# Substitutions in a minibinder against a Chlamydiota SOUL heme-binding protein

The target was a SOUL heme-binding protein from Chlamydiota.

Target sequence: MANKKDRPKYLVLKKWGNFEIRQYEPRVIAQTAIQNDFEQAIKEGFNLLAAYIFGQNATEAKIAMTAPVEQREDATKKNWLIAFSMPEKYKLSELPSPKDPRITLKQIEKQKRAALVFSGFCTEKKAAQNTNLLLELIEQHGYTSSGPCILARYDPPWTLPCFRRNELLFVIH

Starting binder sequence: DEEEEEELTEEEAFEIMLEMFQLKSELDEIMEKDPKKYKIIKKLYKAFSELMKKGKNLKRLRAYIKIFKEIAEEAKKQ

Structure prediction before any mutation:
């Protein structure tokens, strides 16, 4: 079960219903690239990252699981990037090396994001539809997006779909 | 009673999370397409969630996981 206290910190700069402009604080992520379809990539990526935080690392350290899990395409569009944010208390230098070479620890600097919050099932089709809406909102509000759309899933699997928090996000400028 | 009330270890809770995450997409697809199975899975999720909040009763949690797996397997045969 994801701990709600262990989430990336951000300030909501502006909000219009389920559309938000946010300023995220720096954080460390653990990330893996998976060459598979949308649904299989999250399963495989979650397993790899979950094993890392539960002790598949150089010091056999256990690290608290955070929310959300993020999924986005890489630049080649051949892989899905699956990422966990590390708890705020860890600096990059304090995290043990992953045993699995497919996992990369990465410092993410302060960044601005546009977010579209929604509930329900988070299928690839629904994500694509909401991505188009989010891009329109970004342009309408005078921002420029960069990079791929990020899908963030906040809830454990057994949360009823109508109560799930899903988000689509873009880094913006 | 105390056997049934024993707290989950961190390892047990972790294993449960991994197993349920593997089933999520299949169960979601079933719920999206089949209203009767949606009702069944909804009730099972509510009961499972209550057990997970208590952090106890590994035997019952595994019984629910077995039921979730059976639902997913039967859907593949159709």
């Amino acid at each position: 079960m994801a701990n709600k206290k262990d989430r990336p910190k951000y300030l909501v700069l502006k909000k219009w219903g389920n559309f938000e402009i946010r300023q995220y604080e720096p954080r460390v992520i653990a990330q893996t690239a998976i060459q598979n379809d949308f649904e299989q990539a999250i399963k495989e990526g979650f397993n790899l990252l979950a094993a890392y935080i539960f002790g598949q690392n150089a010091t056999e350290a256990k690290i608290a699981m955070t929310a959300p899990v993020e999924q986005r395409e890489d630049a080649t569009k051949k892989n899905w990037l699956i990422a966990f944010s590390m708890p705020e208390k860890y600096k990059l230098s304090e995290l043990p090396s992953p045993k699995d070479p497919r996992i990369t620890l990465k410092q993410i600097e302060k960044q601005k994001r546009a977010a579209l919050v929604f509930s329900g099932f988070c299928t690839e089709k629904k994500a694509a539809q909401n991505t188009n809406l989010l891009l329109e909102l970004i342009e309408q509000h005078g921002y420029t997006s960069s990079g791929p759309c990020i899908l963030a899933r906040y809830d454990p699997p057994w949360t009823l779909p109508c109560f799930r928090r899903n988000e689509l996000l873009f880094v913006i400028h | 009673d105390e056997e049934e009330e024993e707290e989950l270890t961190e390892e047990e809770a972790f294993e449960i999370m991994l197993e349920m995450f593997q089933l999520k997409s299949e169960l979601d697809e079933i719920m999206e397409k089949d209203p009767k199975k949606y009702k069944i899975i909804k009730k099972l999720y509510k009961a499972f969630s209550e057990l997970m909040k208590k952090g106890k009763n590994l035997k019952r949690l595994r019984a629910y996981i077995k039921i979730f797996k059976e639902i997913a397997e039967e859907a593949k045969k159709q």

All structures and binding outcomes described here came from a structure prediction model, and none was measured.

## Variant 1

Changing Lys24 to Met, Asp28 to Val and Met52 to Ile gave a large predicted loss. The complex could not be modelled reliably. On the binder's first helix, Lys24 had lain against target Pro157, and Asp28 had formed a salt bridge with target Arg164. Met52, on the second helix, had touched target Trp158. Valine cannot pair with arginine, which may have contributed.

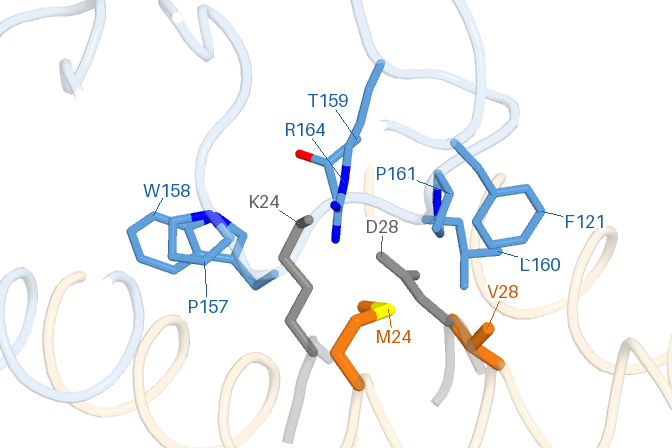
Lys24 to Met and Asp28 to Val near target Phe121, Pro157 and Arg164, with old side chains gray, new ones orange and target residues blue. Only one of the repeated predictions is pictured each time, with dashes for its possible hydrogen bonds; the text follows the consensus of the predictions, so the two can differ.

## Variant 2

With Glu10 to Met, Glu26 to Gln and Met31 to Gln, all on the first helix, predicted affinity was far lower. No dependable binding geometry emerged. Met10 could not keep the salt bridge to target Lys62, and Gln31 put a polar amide where methionine had met target Phe121 and Pro161. Glu26 had only grazed target Lys43.

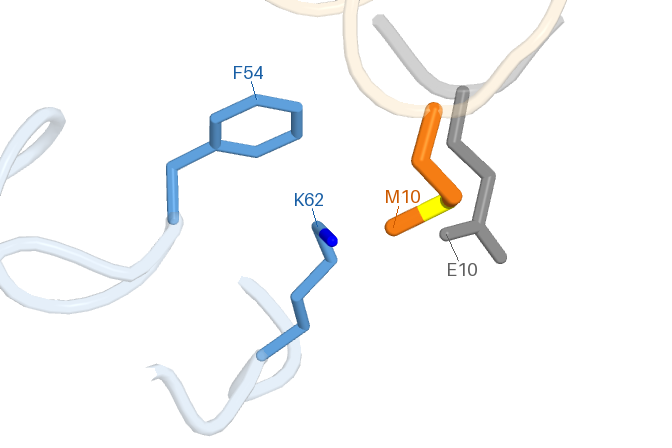
Glu10 to Met beside target Phe54 and Lys62.

## Variant 3

The variant combining Phe21 to Lys, Tyr45 to Leu and Phe48 to Trp was far inferior by the score. Its placement was uncertain. Phe21, midway along the first helix, had nestled among target Ile42, Phe46 and Pro157, a nonpolar setting where a charge is probably costly. The other substitutions altered second-helix residues that had rested on target Trp158.

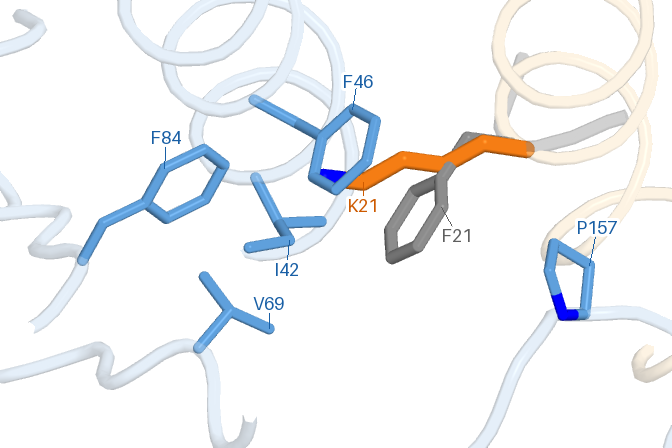
Phe21 to Lys, overlaid on the earlier design's pose, among target Ile42, Phe46 and Pro157.

## Variant 4

Substituting Met17 to Ser, Phe21 to Gln and Asp28 to Asn made the modelled interface deteriorate sharply. There was no trustworthy complex to inspect. Met17 had bridged target Phe46 and Trp158 from the first helix, so making both it and Phe21 polar plausibly weakened the hydrophobic centre. Asn28 also lacked the charge that had paired with target Arg164.

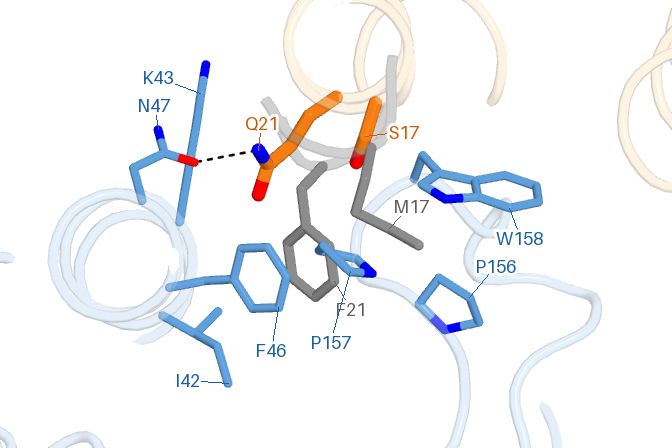
Phe21 to Gln and Met17 to Ser near target Ile42, Phe46, Pro157 and Trp158.

## Variant 5

Glu10 to Arg, Phe21 to Tyr and Glu32 to Ala together produced a large predicted loss. Arg10 stayed against target Phe54 but replaced the Lys62 salt bridge with a meeting of like charges. Tyr21 kept target Phe46 and Pro157 and lost Ile42, perhaps because its hydroxyl fitted poorly. Ala32 still touched target Phe121, while binder Gln22 lost its hydrogen bond to target Asn47.

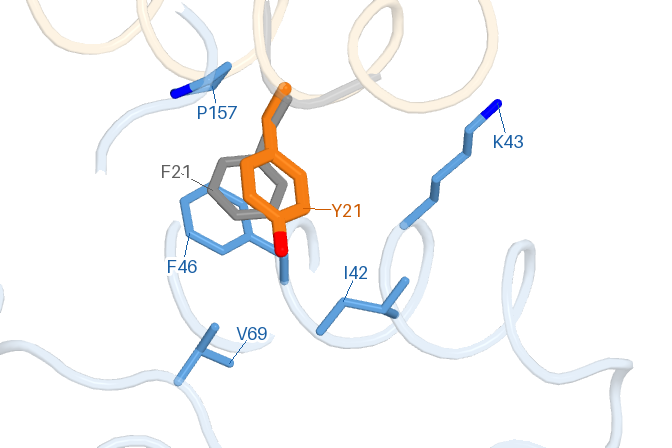
Phe21 to Tyr with target Ile42, Phe46 and Pro157.

## Variant 6

Predicted affinity was lower with Lys24 to Tyr and Ser25 to Tyr. Both first-helix tyrosines nevertheless found partners on the target. Tyr24 kept Pro157 and hydrogen-bonded to Arg164, while Tyr25 lay against Glu39 and Ile42 and hydrogen-bonded to Arg153. Farther along the helix, binder Glu10 lost its salt bridge, but the contacts did not clearly explain the result.

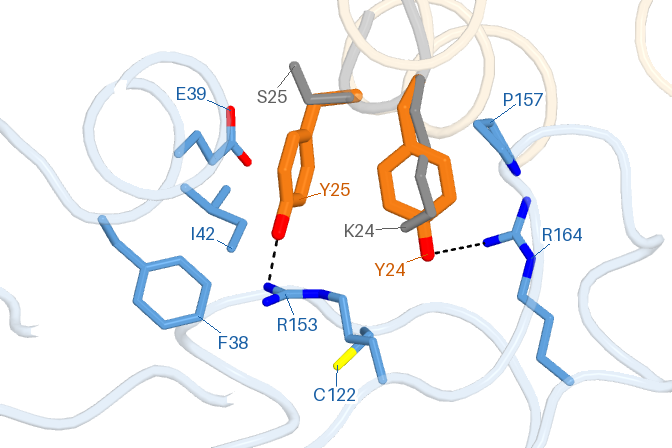
Ser25 to Tyr and Lys24 to Tyr near target Glu39, Ile42, Arg153, Pro157 and Arg164.

## Variant 7

Pairing Met17 to Tyr with Met31 to Phe was inferior by the score. Tyr17 kept the methionine's target partners, Phe46 and Trp158, and added Met1, Met65, Pro156 and Pro157. Phe31 stayed on target Phe121 but traded Pro161 for Leu160. A rigid ring may have fitted position 31 less well than flexible methionine, although neither substitution was tested alone.

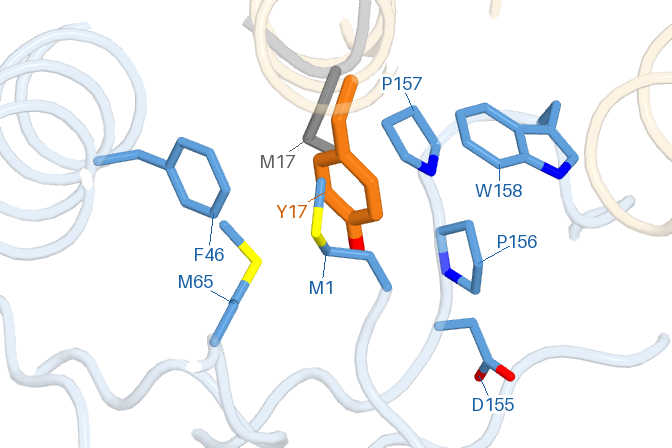
Met17 to Tyr with target Met1, Phe46, Met65 and Pro156 through Trp158.

## Variant 8

The modelled interface deteriorated greatly with Met20 to Arg, Lys24 to Val and Lys42 to Met. Arg20 kept target Pro157 and Trp158 and added a hydrogen bond to the Pro157 backbone, yet brought charge into a nonpolar contact. Val24 still met Pro157, though valine is a poor helix former. On the second helix, Met42 retained target Leu160. The first two substitutions seemed the likelier liabilities.

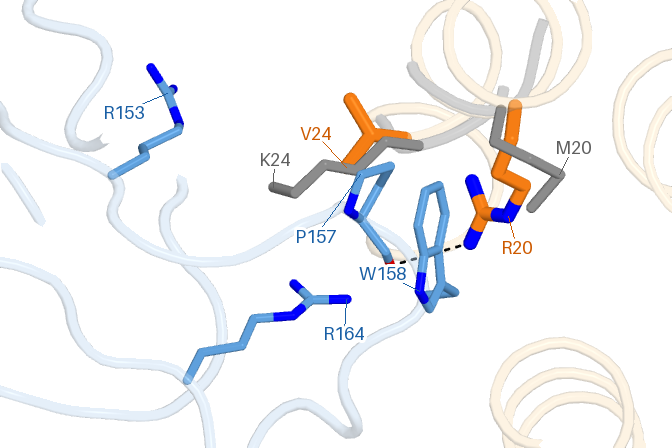
Met20 to Arg and Lys24 to Val near target Arg153, Pro157, Trp158 and Arg164.

## Variant 9

A large predicted loss followed Phe14 to Trp and Tyr45 to Ser. The model could not settle on a binding mode. Phe14, early in the first helix, had rested on target Ala50 and Phe54, where tryptophan may have been too bulky. Serine at position 45 was probably too small to cover target Trp158 and Leu160 as tyrosine had.

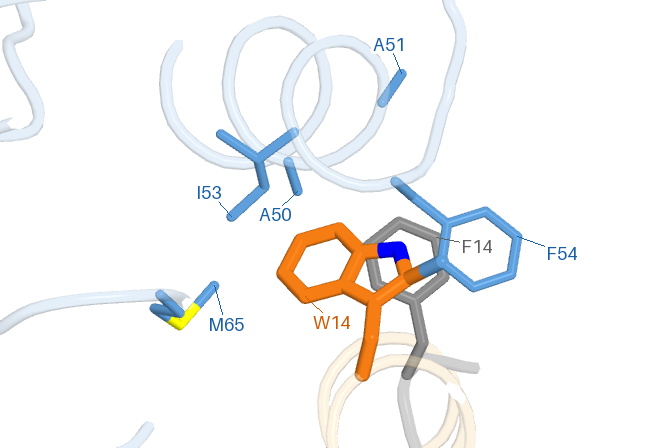
Phe14 to Trp beside target Ala50, Ala51 and Phe54.

## Variant 10

With Gln22 to Asp and Tyr38 to Ser, predicted affinity was much lower. Gln22 had lain along target Lys43, making backbone hydrogen bonds with it and a further bond to Asn47. The shorter aspartate kept the Asn47 bond but only part of the hold on Lys43. On the second helix, Ser38 lost the tyrosine's contact with target Pro161. A new salt bridge from binder Glu32 to target Lys126 apparently did not compensate.

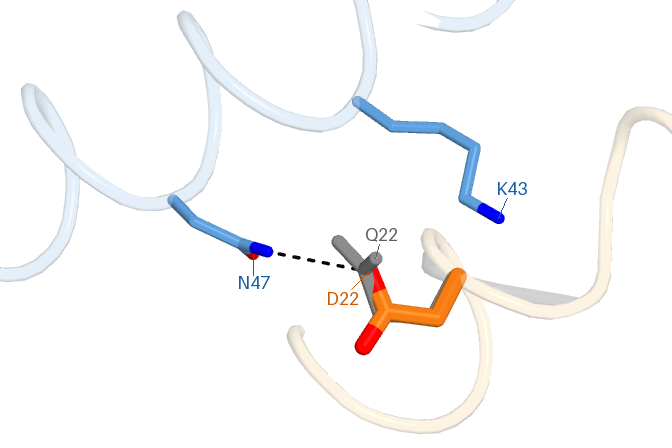
Gln22 to Asp with target Lys43 and Asn47.

## Variant 11

Leu18 to Lys, Met20 to Thr and Met52 to Glu left the binder far inferior by the score. Leu18 had sat against target Phe46 and Asn47, whereas lysine merely brushed Asn47. Thr20 and Glu52 kept their contacts but offered more polar surfaces to target Trp158. Binder Glu10 and Gln22 also lost interactions, suggesting that the first helix had loosened.

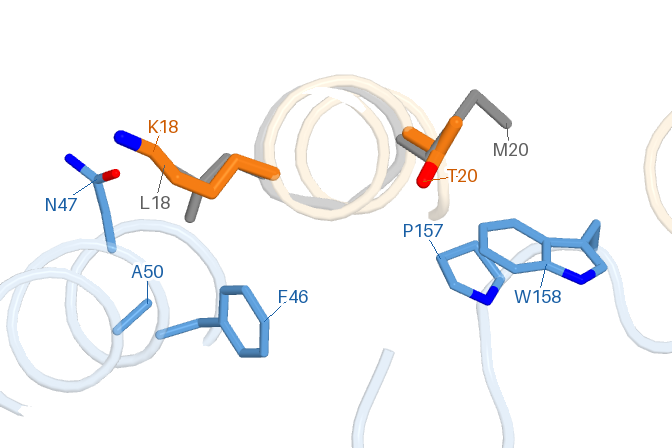
Met20 to Thr and Leu18 to Lys near target Phe46, Asn47, Pro157 and Trp158.

## Variant 12

Changing Met20 to Phe and Glu26 to Leu caused a large predicted loss. The binder's position became unreliable. Methionine had fitted against target Pro157 and Trp158, and a stiff ring may have crowded that loop. Leu26 also removed a negative charge near target Lys43, so the cause remained open.

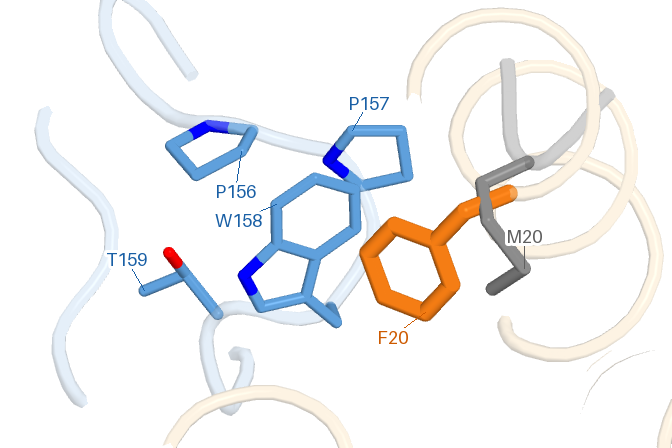
Met20 to Phe, overlaid on the earlier design's pose, beside target Pro156 through Thr159.

## Variant 13

Predicted affinity was far lower for Glu10 to Tyr, Phe14 to Val and Met20 to Phe. Again no credible complex was obtained. Tyr10 could not form the salt bridge with target Lys62, and Val14 offered less surface to target Ala50 and Phe54. Phe20 had now appeared in two large losses, which made it a suspect without isolating it.

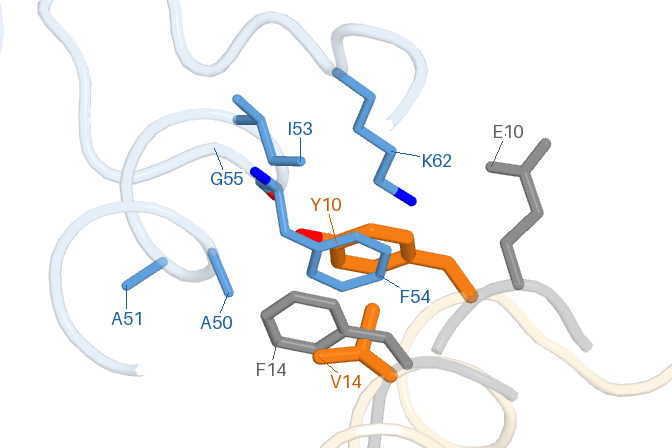
Glu10 to Tyr and Phe14 to Val, overlaid on the earlier design's pose, near target Ala50, Phe54 and Lys62.

## Variant 14

Glu32 to Met and Lys42 to Gln gave a predicted gain, and this variant replaced the starting design as the running best. At the end of the first helix, Met32 kept target Phe121 and also reached Thr123. An uncharged, flexible chain plausibly suited that aromatic neighbour better than a carboxylate. Gln42 touched target Leu160 as lysine had. Elsewhere, binder Met17 picked up target Pro157, and binder Tyr38 lost target Pro161.

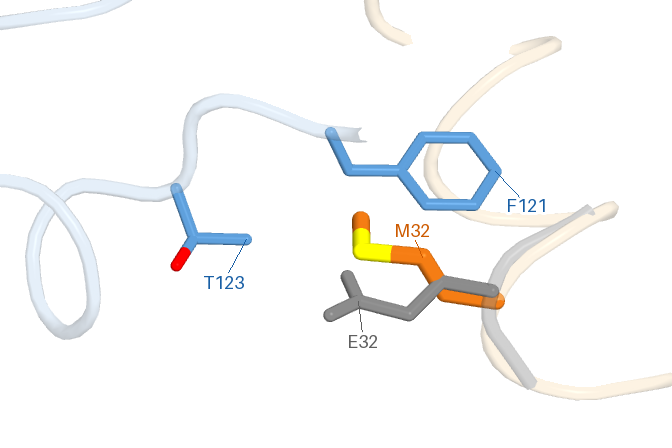
Glu32 to Met beside target Phe121 and Thr123.

## Variant 15

Adding Met17 to Tyr, Lys24 to Gln and Tyr45 to Leu improved the modelled interface, and all three were carried into the new running best. Tyr17 kept target Phe46, Pro157 and Trp158 and extended to Met65 and Pro156. Lys24 had held a positive charge close to target Arg153 and Arg164, whereas neutral Gln24 lay against Arg164 and kept Pro157. Leu45 preserved the contacts with target Trp158 and Leu160.

Broader packing and less repulsion were both plausible causes. Tyr17 and Leu45 had each appeared in an inferior variant, so their accompanying substitutions or the background evidently mattered.

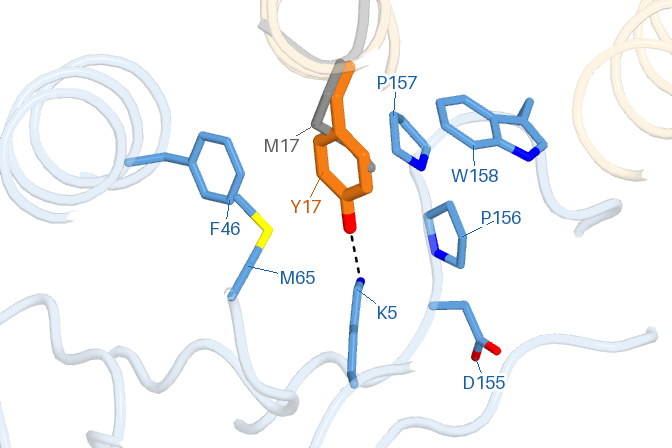
Met17 to Tyr with target Phe46, Met65 and Pro156 through Trp158.

## Variant 16

Ser25 to Ala with Lys46 to Thr left predicted affinity about the same, and neither was kept. In the running best, Ser25 had hydrogen-bonded to target Lys43, while alanine only skimmed Lys43 and Glu39. On the second helix, position 46 was marginal to target Leu160 with either residue. The serine's bond therefore seemed dispensable.

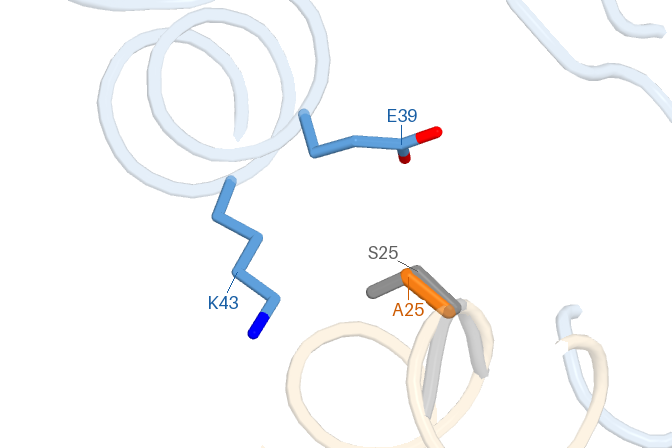
Ser25 to Ala near target Glu39 and Lys43.

## Variant 17

The combination of Glu5 to Tyr, Phe14 to His and Ser25 to Ala was roughly level by the score, so the running best stood. Position 5, in a binder loop, made no lasting target contact before or after. His14 kept target Ala50 and Phe54, suggesting that a smaller, more polar ring could serve there. Ala25 again gave up the hydrogen bond to target Lys43.

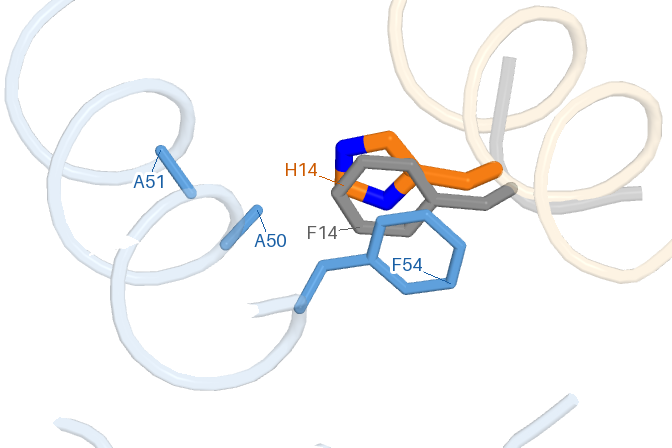
Phe14 to His beside target Ala50, Ala51 and Phe54.

## Variant 18

With Phe14 to Leu and Gln42 to Lys, the modelled interface was essentially unchanged in quality, and neither substitution was adopted. Leu14 kept target Phe54 but lost Ala50, and Lys42 still touched target Leu160. Binder Phe21 gained target Lys43, while the salt bridge between binder Glu10 and target Lys62 disappeared without evident cost. Tolerance of the restored lysine hinted that Met32 mattered more in variant 14, though it did not prove it.

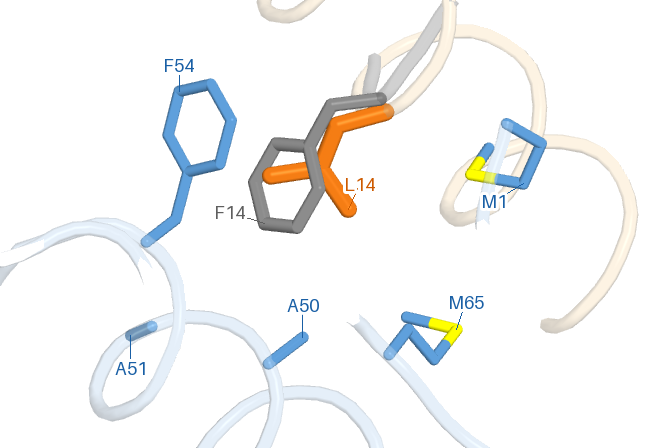
Phe14 to Leu near target Ala50, Phe54 and Met65.

## The final design and what the target wants

The overall best was variant 15, which was superior to the start by the score and had a confidently predicted interface. It carried Met17 to Tyr, Lys24 to Gln, Glu32 to Met, Lys42 to Gln and Tyr45 to Leu.

Final binder sequence: DEEEEEELTEEEAFEIYLEMFQLQSELDEIMMKDPKKYKIIQKLLKAFSELMKKGKNLKRLRAYIKIFKEIAEEAKKQ

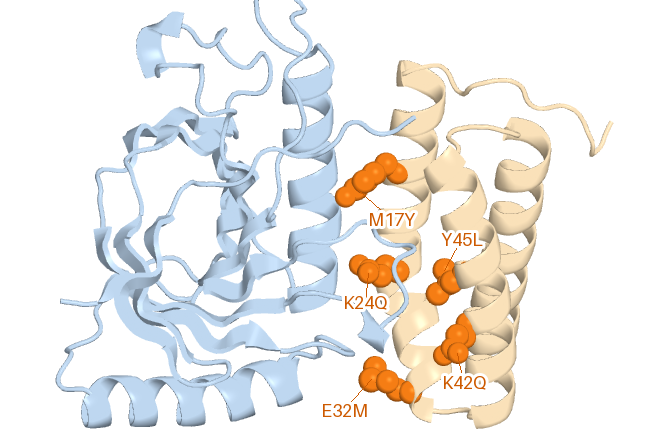
The whole final complex, with the target pale blue, the binder pale orange and side chains that differ from the start as orange spheres.

The predictions favored a hydrophobic centre on the binder's first helix. Tyr17, Leu18, Met20 and Phe21 covered target Ile42, Phe46 and the loop from Pro156 to Trp158. From the second helix, Leu45, Phe48 and Met52 added nonpolar cover over target Trp158, with Leu45 also reaching Leu160. Flexible methionines at binder positions 31 and 32 suited target Phe121.

Around that centre, the favored design placed neutral Gln24 and acidic Asp28 by target Arg164, and Gln22 against target Lys43 and Asn47. Binder Glu10 paired with target Lys62, although that bridge was not always needed. Beside target Phe54, binder position 14 accepted phenylalanine, histidine or leucine. Positions 5, 42 and 46 looked tolerant, as did alanine at 25.

The predictions argued against charged or small polar residues in the hydrophobic centre, any tested replacement of Met20 or Phe21, and removal of the Asp28 charge. Extra bulk and additional hydrogen bonds did not guarantee a predicted gain. Because every variant combined substitutions, these preferences remained inferences about individual positions.